The target is a DUF3293 domain-containing protein from Vibrio.

Target sequence: MAIDSDLWQAYCDPYFRFERQLMCSQFAIITAWNPKSIWLSKSDNDRNNQHLAQEVSHTCWCGVQVGNKDFTWFEESFAVQISQHEALELGRKYQQNAIYYVEGERLFLLSCLEEQSKVALGNWRSRCR

Starting minibinder sequence: VSLLEELLSQIERVYFVQWLKRRRKAAGLPDITLADIDESNLTDEQIEDIKQFKEYMRESQER

Structure prediction before any mutation:
């Protein structure tokens, strides 16, 4: 099963607003908002994120908003110092189509679905607002 | 850019079709897909639907 191509293209142009600076060179960006890409109310999405926050509470993490360039649409997300493998498992658990992963200066978009697509999106800092 | 692209971001268009499908099903109307929307020539009804969808998004973000 593969991600809807319109969704994938949107995922390829993310922008980030970090709550604070995360001082590590490798981390994941994961959300529990809008599982299965189904739009939920803010209260339902925040409940889902509370569960994810509990699961990563033992890690180094911070909040980050992931959205379009103008942030007219965004999802409350977590930047988490975990392995790529662990991040994909969390993404699948919370029924996400995809997650982001940062390695040094490079940003990657990773599918949580069986096709396991991966694409490099270039420098992640240029997408920070 | 098309009028649709000016009114809705790429991700919002996916959610708009999703919302419109639910609304049409509730009204007993035939299903619709994104391909059924002429992005270059939106009808007045489609423009009104987009306005209602944007209000729905705003309200759900506030709850």
């Amino acid at each position: 099963m593969a991600i809807d191509s319109d969704l994938w293209q949107a995922y390829c142009d993310p922008y980030f607003r970090f709550e604070r600076q995360l001082m590590c060179s490798q981390f994941a960006i994961i959300t529990a908002w809008n599982p299965k890409s189904i739009w939920l109310s803010k209260s339902d999405n925040d409940r889902n994120n509370q569960h994810l926050a509990q699961e990563v509470s033992h890690t180094c993490w911070c909040g980050v908003q992931v959205g379009n360039k103008d942030f007219t649409w965004f999802e409350e997300s977590f930047a988490v110092q975990i392995s790529q493998h662990e991040a994909l498992e969390l993404g699948r658990k919370y029924q996400q189509n995809a997650i982001y992963y940062v390695e040094g200066e490079r940003l990657f978009l990773l599918s949580c679905l069986e096709e396991q697509s991966k694409v490099a999106l270039g420098n992640w800092r240029s997408r920070c607002r | 850019v098309s009028l649709l692209e000016e009114l809705l971001s790429q991700i919002e268009r996916v959610y708009f079709v999703q919302w419109l499908k639910r609304r049409r099903k509730a009204a007993g109307l035939p299903d619709i897909t994104l391909a059924d929307i002429d992005e270059s020539n939106l009808t007045d009804e489609q423009i009104e639907d987009i306005k209602q969808f944007k209000e729905y998004m705003r309200e759900s973000q506030e709850r």

All structures and effects on binding described here are computed, and none has been tested by experiment.

The first candidate changes the binder's tyrosine 15 to threonine in helix 2, and tyrosine 56 to phenylalanine and serine 60 to asparagine in helix 3. Set against the starting design, its predicted binding is inferior. The replacements remove an aromatic ring at position 15 and a hydroxyl at 56, but neither design can be placed reliably on the target, so no lost contact explains the decline. The starting design remains the current lead.

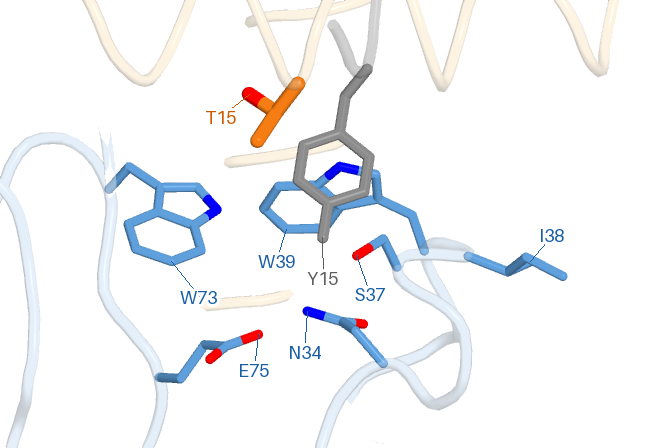
Tyrosine 15 to threonine, with the old side chain in gray, the new one in orange, and target residues including Asn34, Trp39 and Glu75 in blue. Each close-up shows one of several predicted models, with close polar atoms joined by dashes; the description keeps to bonds found in a majority of the models.

A candidate changing serine 9 to alanine, in a loop, and isoleucine 11 to leucine, in helix 2, is expected to bind much as the current lead does. Both new residues generally favor helices, but the binding mode stays undefined and neither is kept.

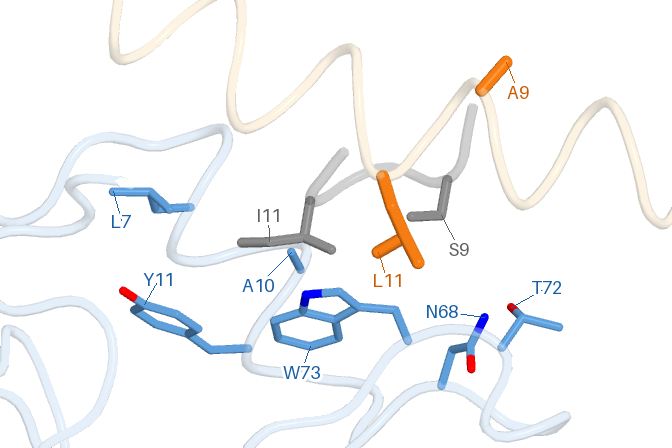
Serine 9 to alanine and isoleucine 11 to leucine, near target Leu7, Ala10 and Trp73.

With glutamate 12 to glutamine in helix 2 and arginine 63 to proline at the C-terminus, predicted binding holds steady. Removing these opposite charges produces no dependable interface, and the current lead stands.

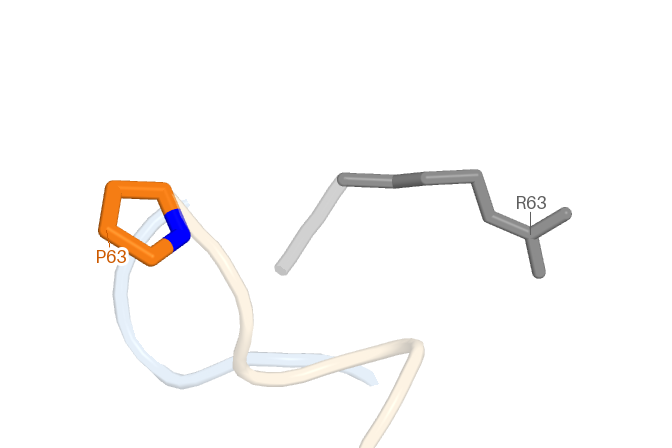
Arginine 63 to proline in superimposed designs, with no target residue close enough to draw.

For modeled binding, tyrosine 56 to leucine alone is about neutral, and it is not retained. An aliphatic side chain takes the place of a ring in helix 3, but with the binder's position unresolved, this says little about what the ring could do in a formed interface.

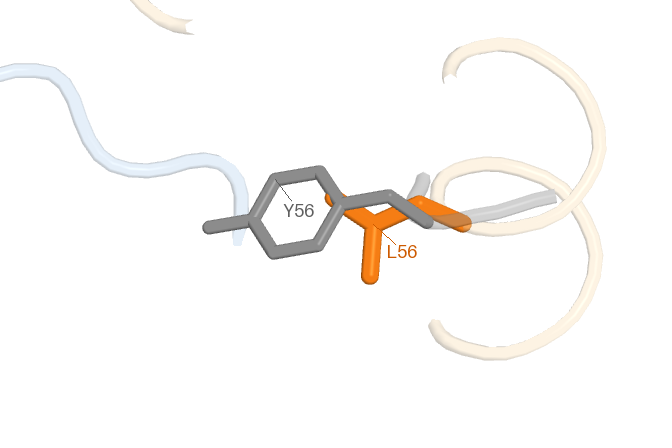
Tyrosine 56 to leucine in superimposed designs, with no target residue within drawing range.

When tyrosine 15 to valine, tyrosine 56 to histidine and arginine 63 to asparagine are modeled together, the complex is destabilized, and the candidate is dropped. There are no trustworthy contacts to compare. As in the first candidate, position 15 receives a small, beta-branched residue ill suited to a helix, a possible shared cause, although both candidates also alter binder Tyr56.

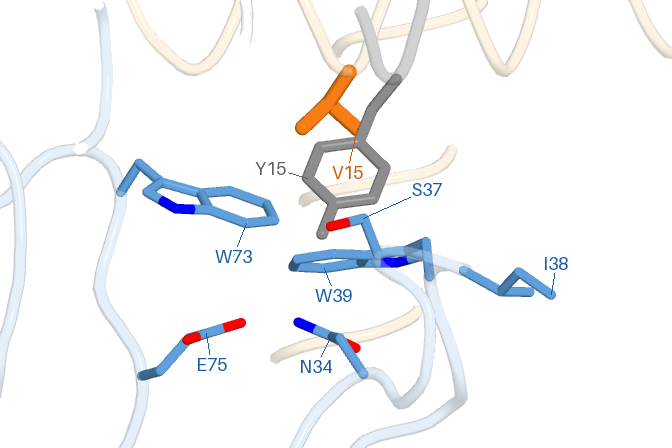
Tyrosine 15 to valine, near target Asn34, Ser37, Trp39 and Glu75.

The predicted effect of glutamine 10 to glutamate, glutamate 12 to glutamine and glutamine 18 to methionine is that binding gets neither stronger nor weaker. Moving a negative charge along helix 2 and adding a nonpolar side chain leaves the docking uncertain, so the starting sequence stays.

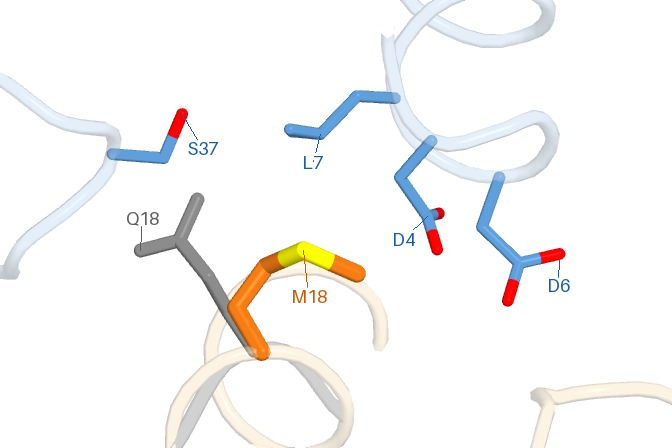
Glutamine 18 to methionine in superimposed designs, near target Asp4, Asp6 and Leu7.

The candidate with tyrosine 15 to tryptophan and glutamine 18 to glycine is compared with the current lead, and its computed binding is essentially indistinguishable. Position 15 keeps a large aromatic ring, which may be why it fares better than the threonine and valine candidates, but no reliable structure supports that inference. Neither replacement is kept.

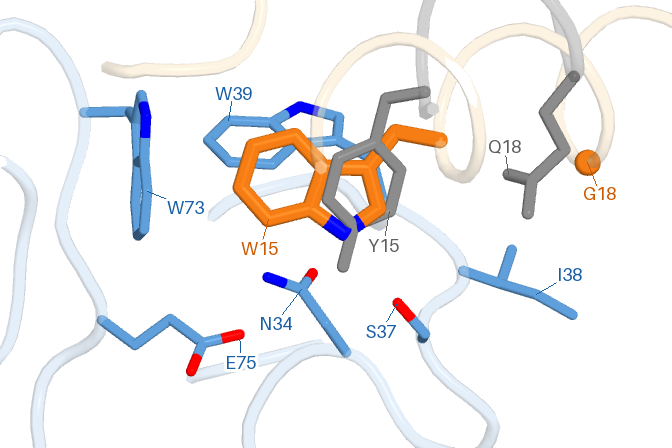
Tyrosine 15 to tryptophan and glutamine 18 to glycine, with target Asn34, Trp39, Trp73 and Glu75.

Changing leucine 34 to alanine, in the loop between helices 2 and 3, and serine 60 to leucine is expected to leave binding about where it is. Nonpolar bulk shifts from the loop to helix 3 without settling the binder on a site, and the current lead is unchanged.

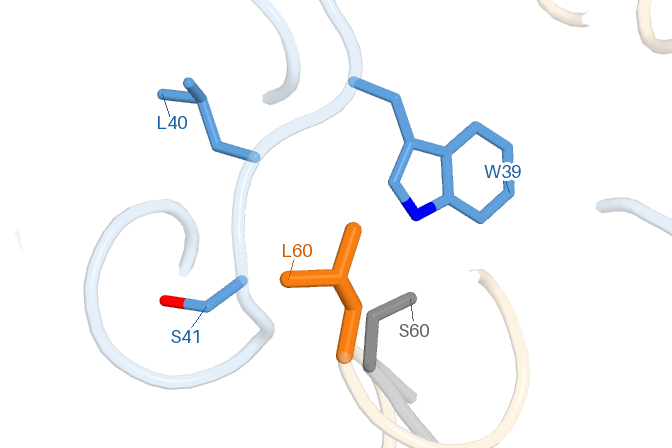
Serine 60 to leucine, beside target Trp39, Leu40 and Ser41.

With leucine 34 to lysine and glutamine 61 to glutamate, predicted binding improves, and the binder now adopts a well-defined position. Its Lys34 makes a backbone hydrogen bond to target Asp6, while Glu61 in helix 3 rests against target Ser41. Lysine plausibly suits the acidic surroundings of Asp6 better than leucine does, although the bond does not show a role for its charge and the replacements cannot be credited separately. This candidate becomes the current lead.

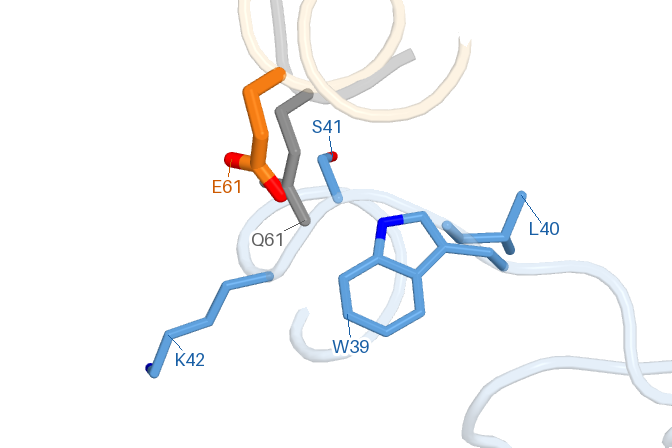
Glutamine 61 to glutamate in superimposed designs, near target Leu40, Ser41 and Lys42.

The combination of isoleucine 11 to tryptophan, glutamine 18 to leucine and threonine 33 to serine is predicted to be neutral. Where Ile11 meets only target Trp73, the larger tryptophan also reaches target Leu7, Ala10 and Tyr11, and binder Arg22 gains a hydrogen bond to the backbone of target Lys36. However, Leu18, though it lies against target Asp4 and Leu7, cannot make glutamine's hydrogen bond to Asp4. Loop position 33 only grazes target Asp6 either way. Gains and losses may cancel, and nothing is carried forward.

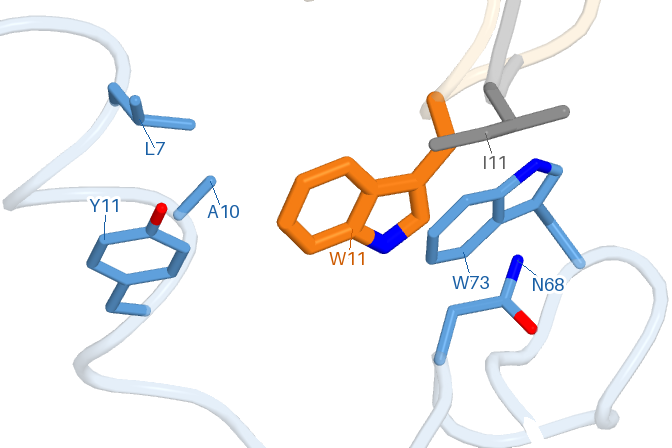
Isoleucine 11 to tryptophan, among target Leu7, Ala10, Tyr11 and Trp73.

When glutamine 10 to glutamate is modeled with isoleucine 11 to asparagine, the complex is stabilized. Binder Glu10 preserves the hydrogen bond to target Asn68 and adds contact with target Trp73, which Asn11 touches as isoleucine did. The added contact may contribute, and position 11 apparently need not be hydrophobic to sit beside this ring. Both replacements enter the current lead.

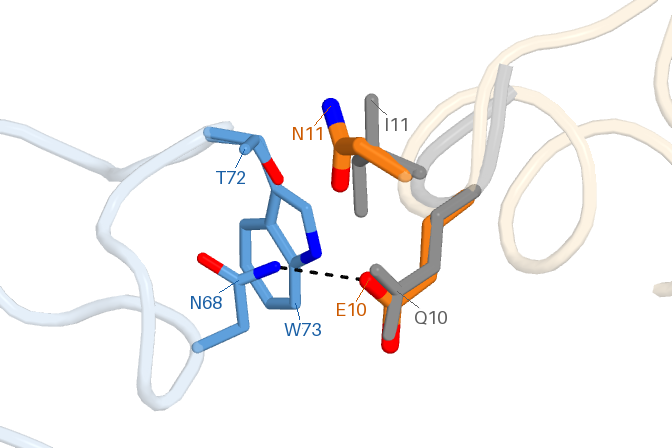
Glutamine 10 to glutamate and isoleucine 11 to asparagine, near target Asn68, Thr72 and Trp73.

Together, glutamate 10 to aspartate, lysine 34 to arginine and tyrosine 56 to serine are predicted to weaken binding. The shorter Asp10 loses the hydrogen bond to target Asn68 and only skims that region. Ser56 gives up both tyrosine's packing against target Trp39 and its hydrogen bond to that residue's backbone, while Arg34 keeps the backbone bond to target Asp6. New contacts, from binder Asn11 to Trp39 and a salt bridge from binder Lys21 to Asp6, do not compensate. Lost reach at position 10, 56 or both is the likely cause, and the candidate is set aside.

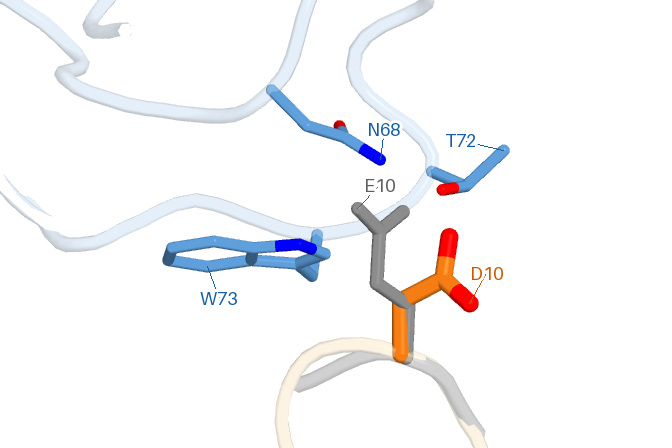
Glutamate 10 to aspartate, near target Asn68, Thr72 and Trp73.

The serine 60 to valine candidate is set against the current lead, and its predicted binding is superior. Serine hydrogen bonds to the backbone of target Ser41, whereas valine fits against both Leu40 and Ser41 of the target. Because this replacement comes alone, the gain belongs to it, and it is kept. Covering nonpolar surface beside Leu40 appears to be worth more than a hydrogen bond for which water can readily compete.

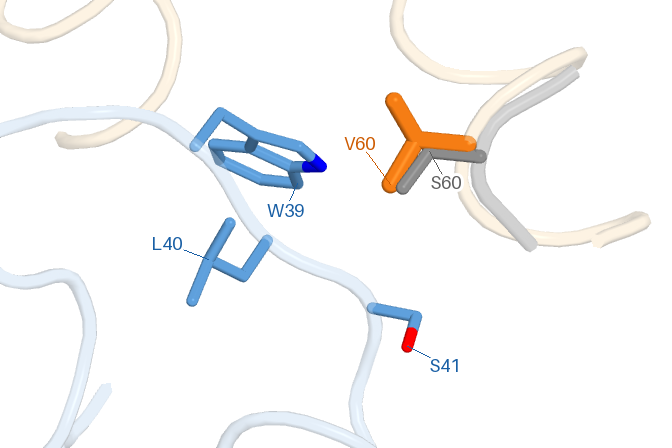
Serine 60 to valine, beside target Trp39, Leu40 and Ser41.

A candidate carrying glutamine 18 to histidine, arginine 22 to glutamate and glutamate 61 to valine is expected to bind far less avidly than the current lead, and it no longer docks reliably. In the lead, Gln18 hydrogen bonds to target Asp4 and touches Leu7, Arg22 bonds to the backbone of target Ser37 and touches Ile38, and Glu61 meets target Ser41. Glutamate cannot donate a hydrogen bond as arginine does, and it adds negative charge near an acidic stretch of the target. Any of the replacements could be responsible, and all are discarded.

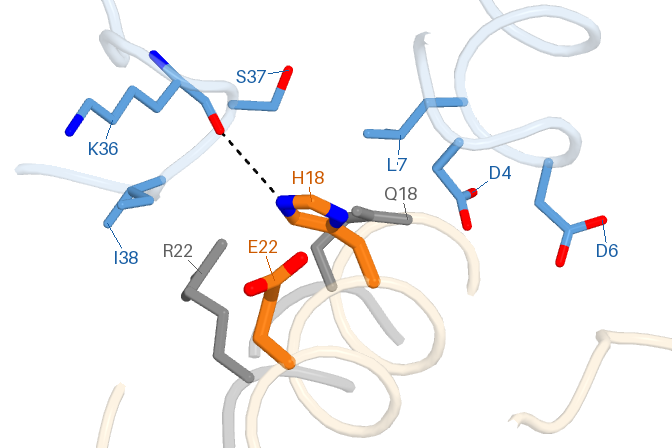
Glutamine 18 to histidine and arginine 22 to glutamate, near target Asp4, Asp6, Ser37 and Ile38.

With lysine 21 to valine and glutamate 61 to valine, predicted binding weakens sharply and the defined binding mode is again lost. In the current lead, which is retained, Lys21 of helix 2 forms salt bridges with target Asp4 and Asp6, an impossible role for valine. Losing them is a plausible cause, but Val61 appears in both this candidate and the previous one and may itself be damaging.

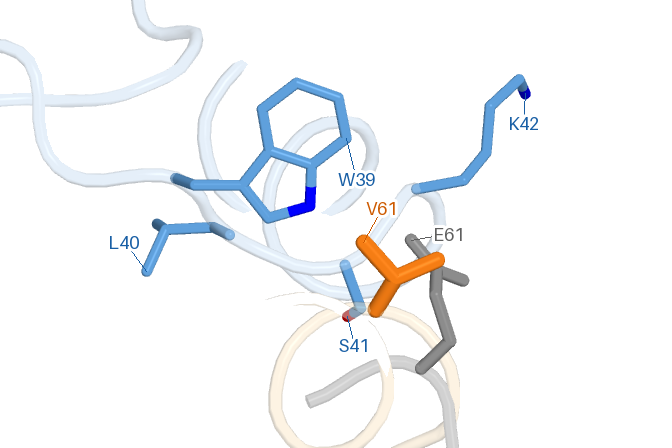
Glutamate 61 to valine in superimposed designs, near target Leu40, Ser41 and Lys42.

For computed binding, glutamate 12 to glutamine together with threonine 33 to arginine is beneficial. Thr33 hardly reaches target Asp6, whereas the long, cationic Arg33 forms a salt bridge with it and hydrogen bonds to target Ser5. Binder Lys21 also gains packing against Asp6, and position 12 lies against target Trp39 before and after. The contacts point to arginine as the likelier contributor, though it is not tested alone. Both replacements are carried forward.

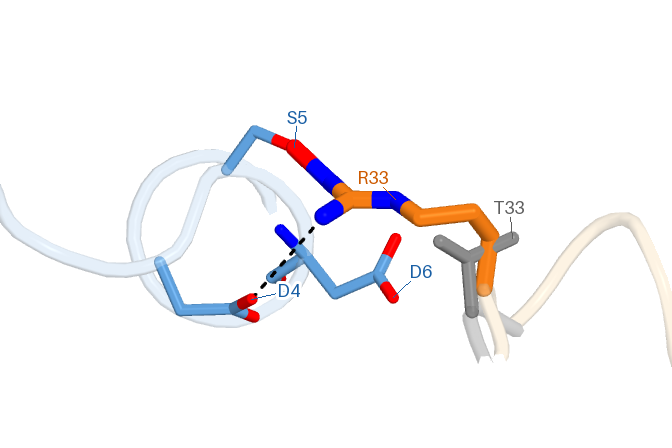
Threonine 33 to arginine, beside target Asp4, Ser5 and Asp6.

When arginine 13 to glutamine and valine 14 to isoleucine in helix 2 are modeled with lysine 54 to arginine in helix 3, the complex is stabilized, and this becomes the current lead. Ile14 contacts target Ala10 as valine did, perhaps filling the space better with its extra carbon. Positions 13 and 54 make no persistent target contact in either design, while binder Glu10 and Lys34 lose packing against target Asn68 and Asp6, respectively. The contacts therefore do not clearly explain the gain.

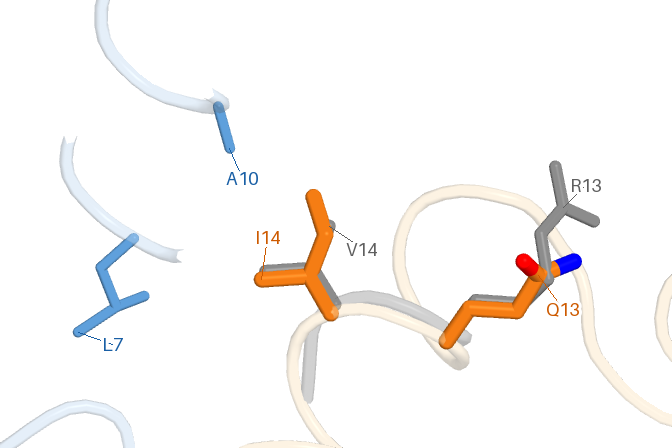
Valine 14 to isoleucine and arginine 13 to glutamine, with target Leu7 and Ala10.

The likely effect of tyrosine 15 to leucine, isoleucine 32 to tyrosine and valine 60 to alanine is a large drop in predicted binding, with no dependable placement on the target. In the current lead, Tyr15 hydrogen bonds to target Asn34 and Glu75 and nestles against Asn34, Ser37 and Trp39; leucine has neither its hydroxyl nor its ring. Alanine offers less surface than valine to target Leu40 and Ser41, and Tyr32 adds bulk at a loop position that only brushed target Asp6. Loss of Tyr15 is the leading suspect, though it is not isolated, and the candidate is rejected.

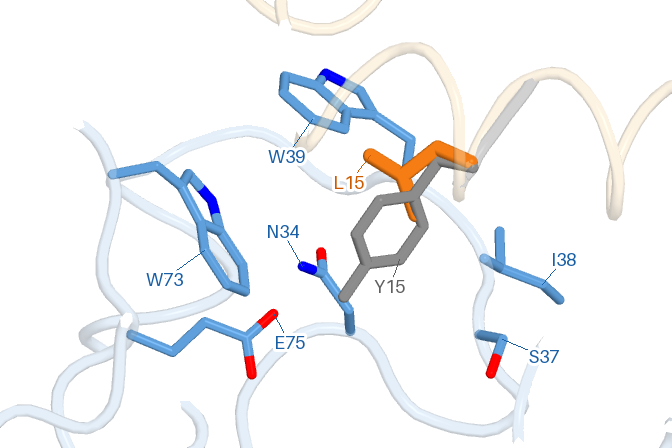
Tyrosine 15 to leucine in superimposed designs, near target Asn34, Ser37, Trp39 and Glu75.

The best design overall carries Glu10, Asn11, Gln12, Gln13, Ile14, Arg33, Lys34, Arg54, Val60 and Glu61 in place of the starting residues. It is predicted to bind far better than the starting design, through a confidently modeled interface.

Final sequence: VSLLEELLSENQQIYFVQWLKRRRKAAGLPDIRKADIDESNLTDEQIEDIKQFREYMREVEER

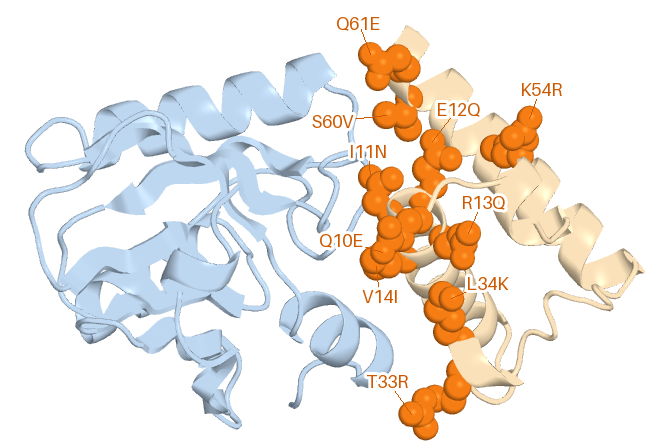
The whole final complex, with the target in pale blue, the binder in pale orange, and side chains that differ from the start as orange spheres.

Against the target's acidic Asp4 to Asp6 segment, the predictions favor positive charges and hydrogen bond donors. Binder Lys21 bridges both aspartates, Gln18 bonds to Asp4, and Lys34 makes a backbone bond to Asp6. Binder Arg33 bonds to target Ser5, although its salt bridge is not evident in the final model. Binder Asp31 remains close to target Asp4, a possible repulsion that no candidate tests.

Around the target's Asn34 to Lys42 stretch, the predictions favor aromatic residues that can also hydrogen bond, namely binder Tyr15 and Tyr56, which surround target Trp39 together with binder Gln12 and Met57. The backbone of this stretch is also engaged by binder Arg22 at Ser37 and binder Glu61 at Lys42. A compact nonpolar valine at binder position 60 is the only gain traced to a single replacement. Elsewhere, the models favor a polar side chain at binder position 10 long enough to reach target Asn68, and an aliphatic one at 14 against target Ala10, while position 11 tolerates varied chemistry beside target Trp73.

The predictions disfavor nonaromatic residues at binder position 15, shortened side chains at 10 and 56, loss of positive charge at 21 or 22, and valine at 61. Each of these cautions comes from replacements made in combination, so their individual costs remain uncertain.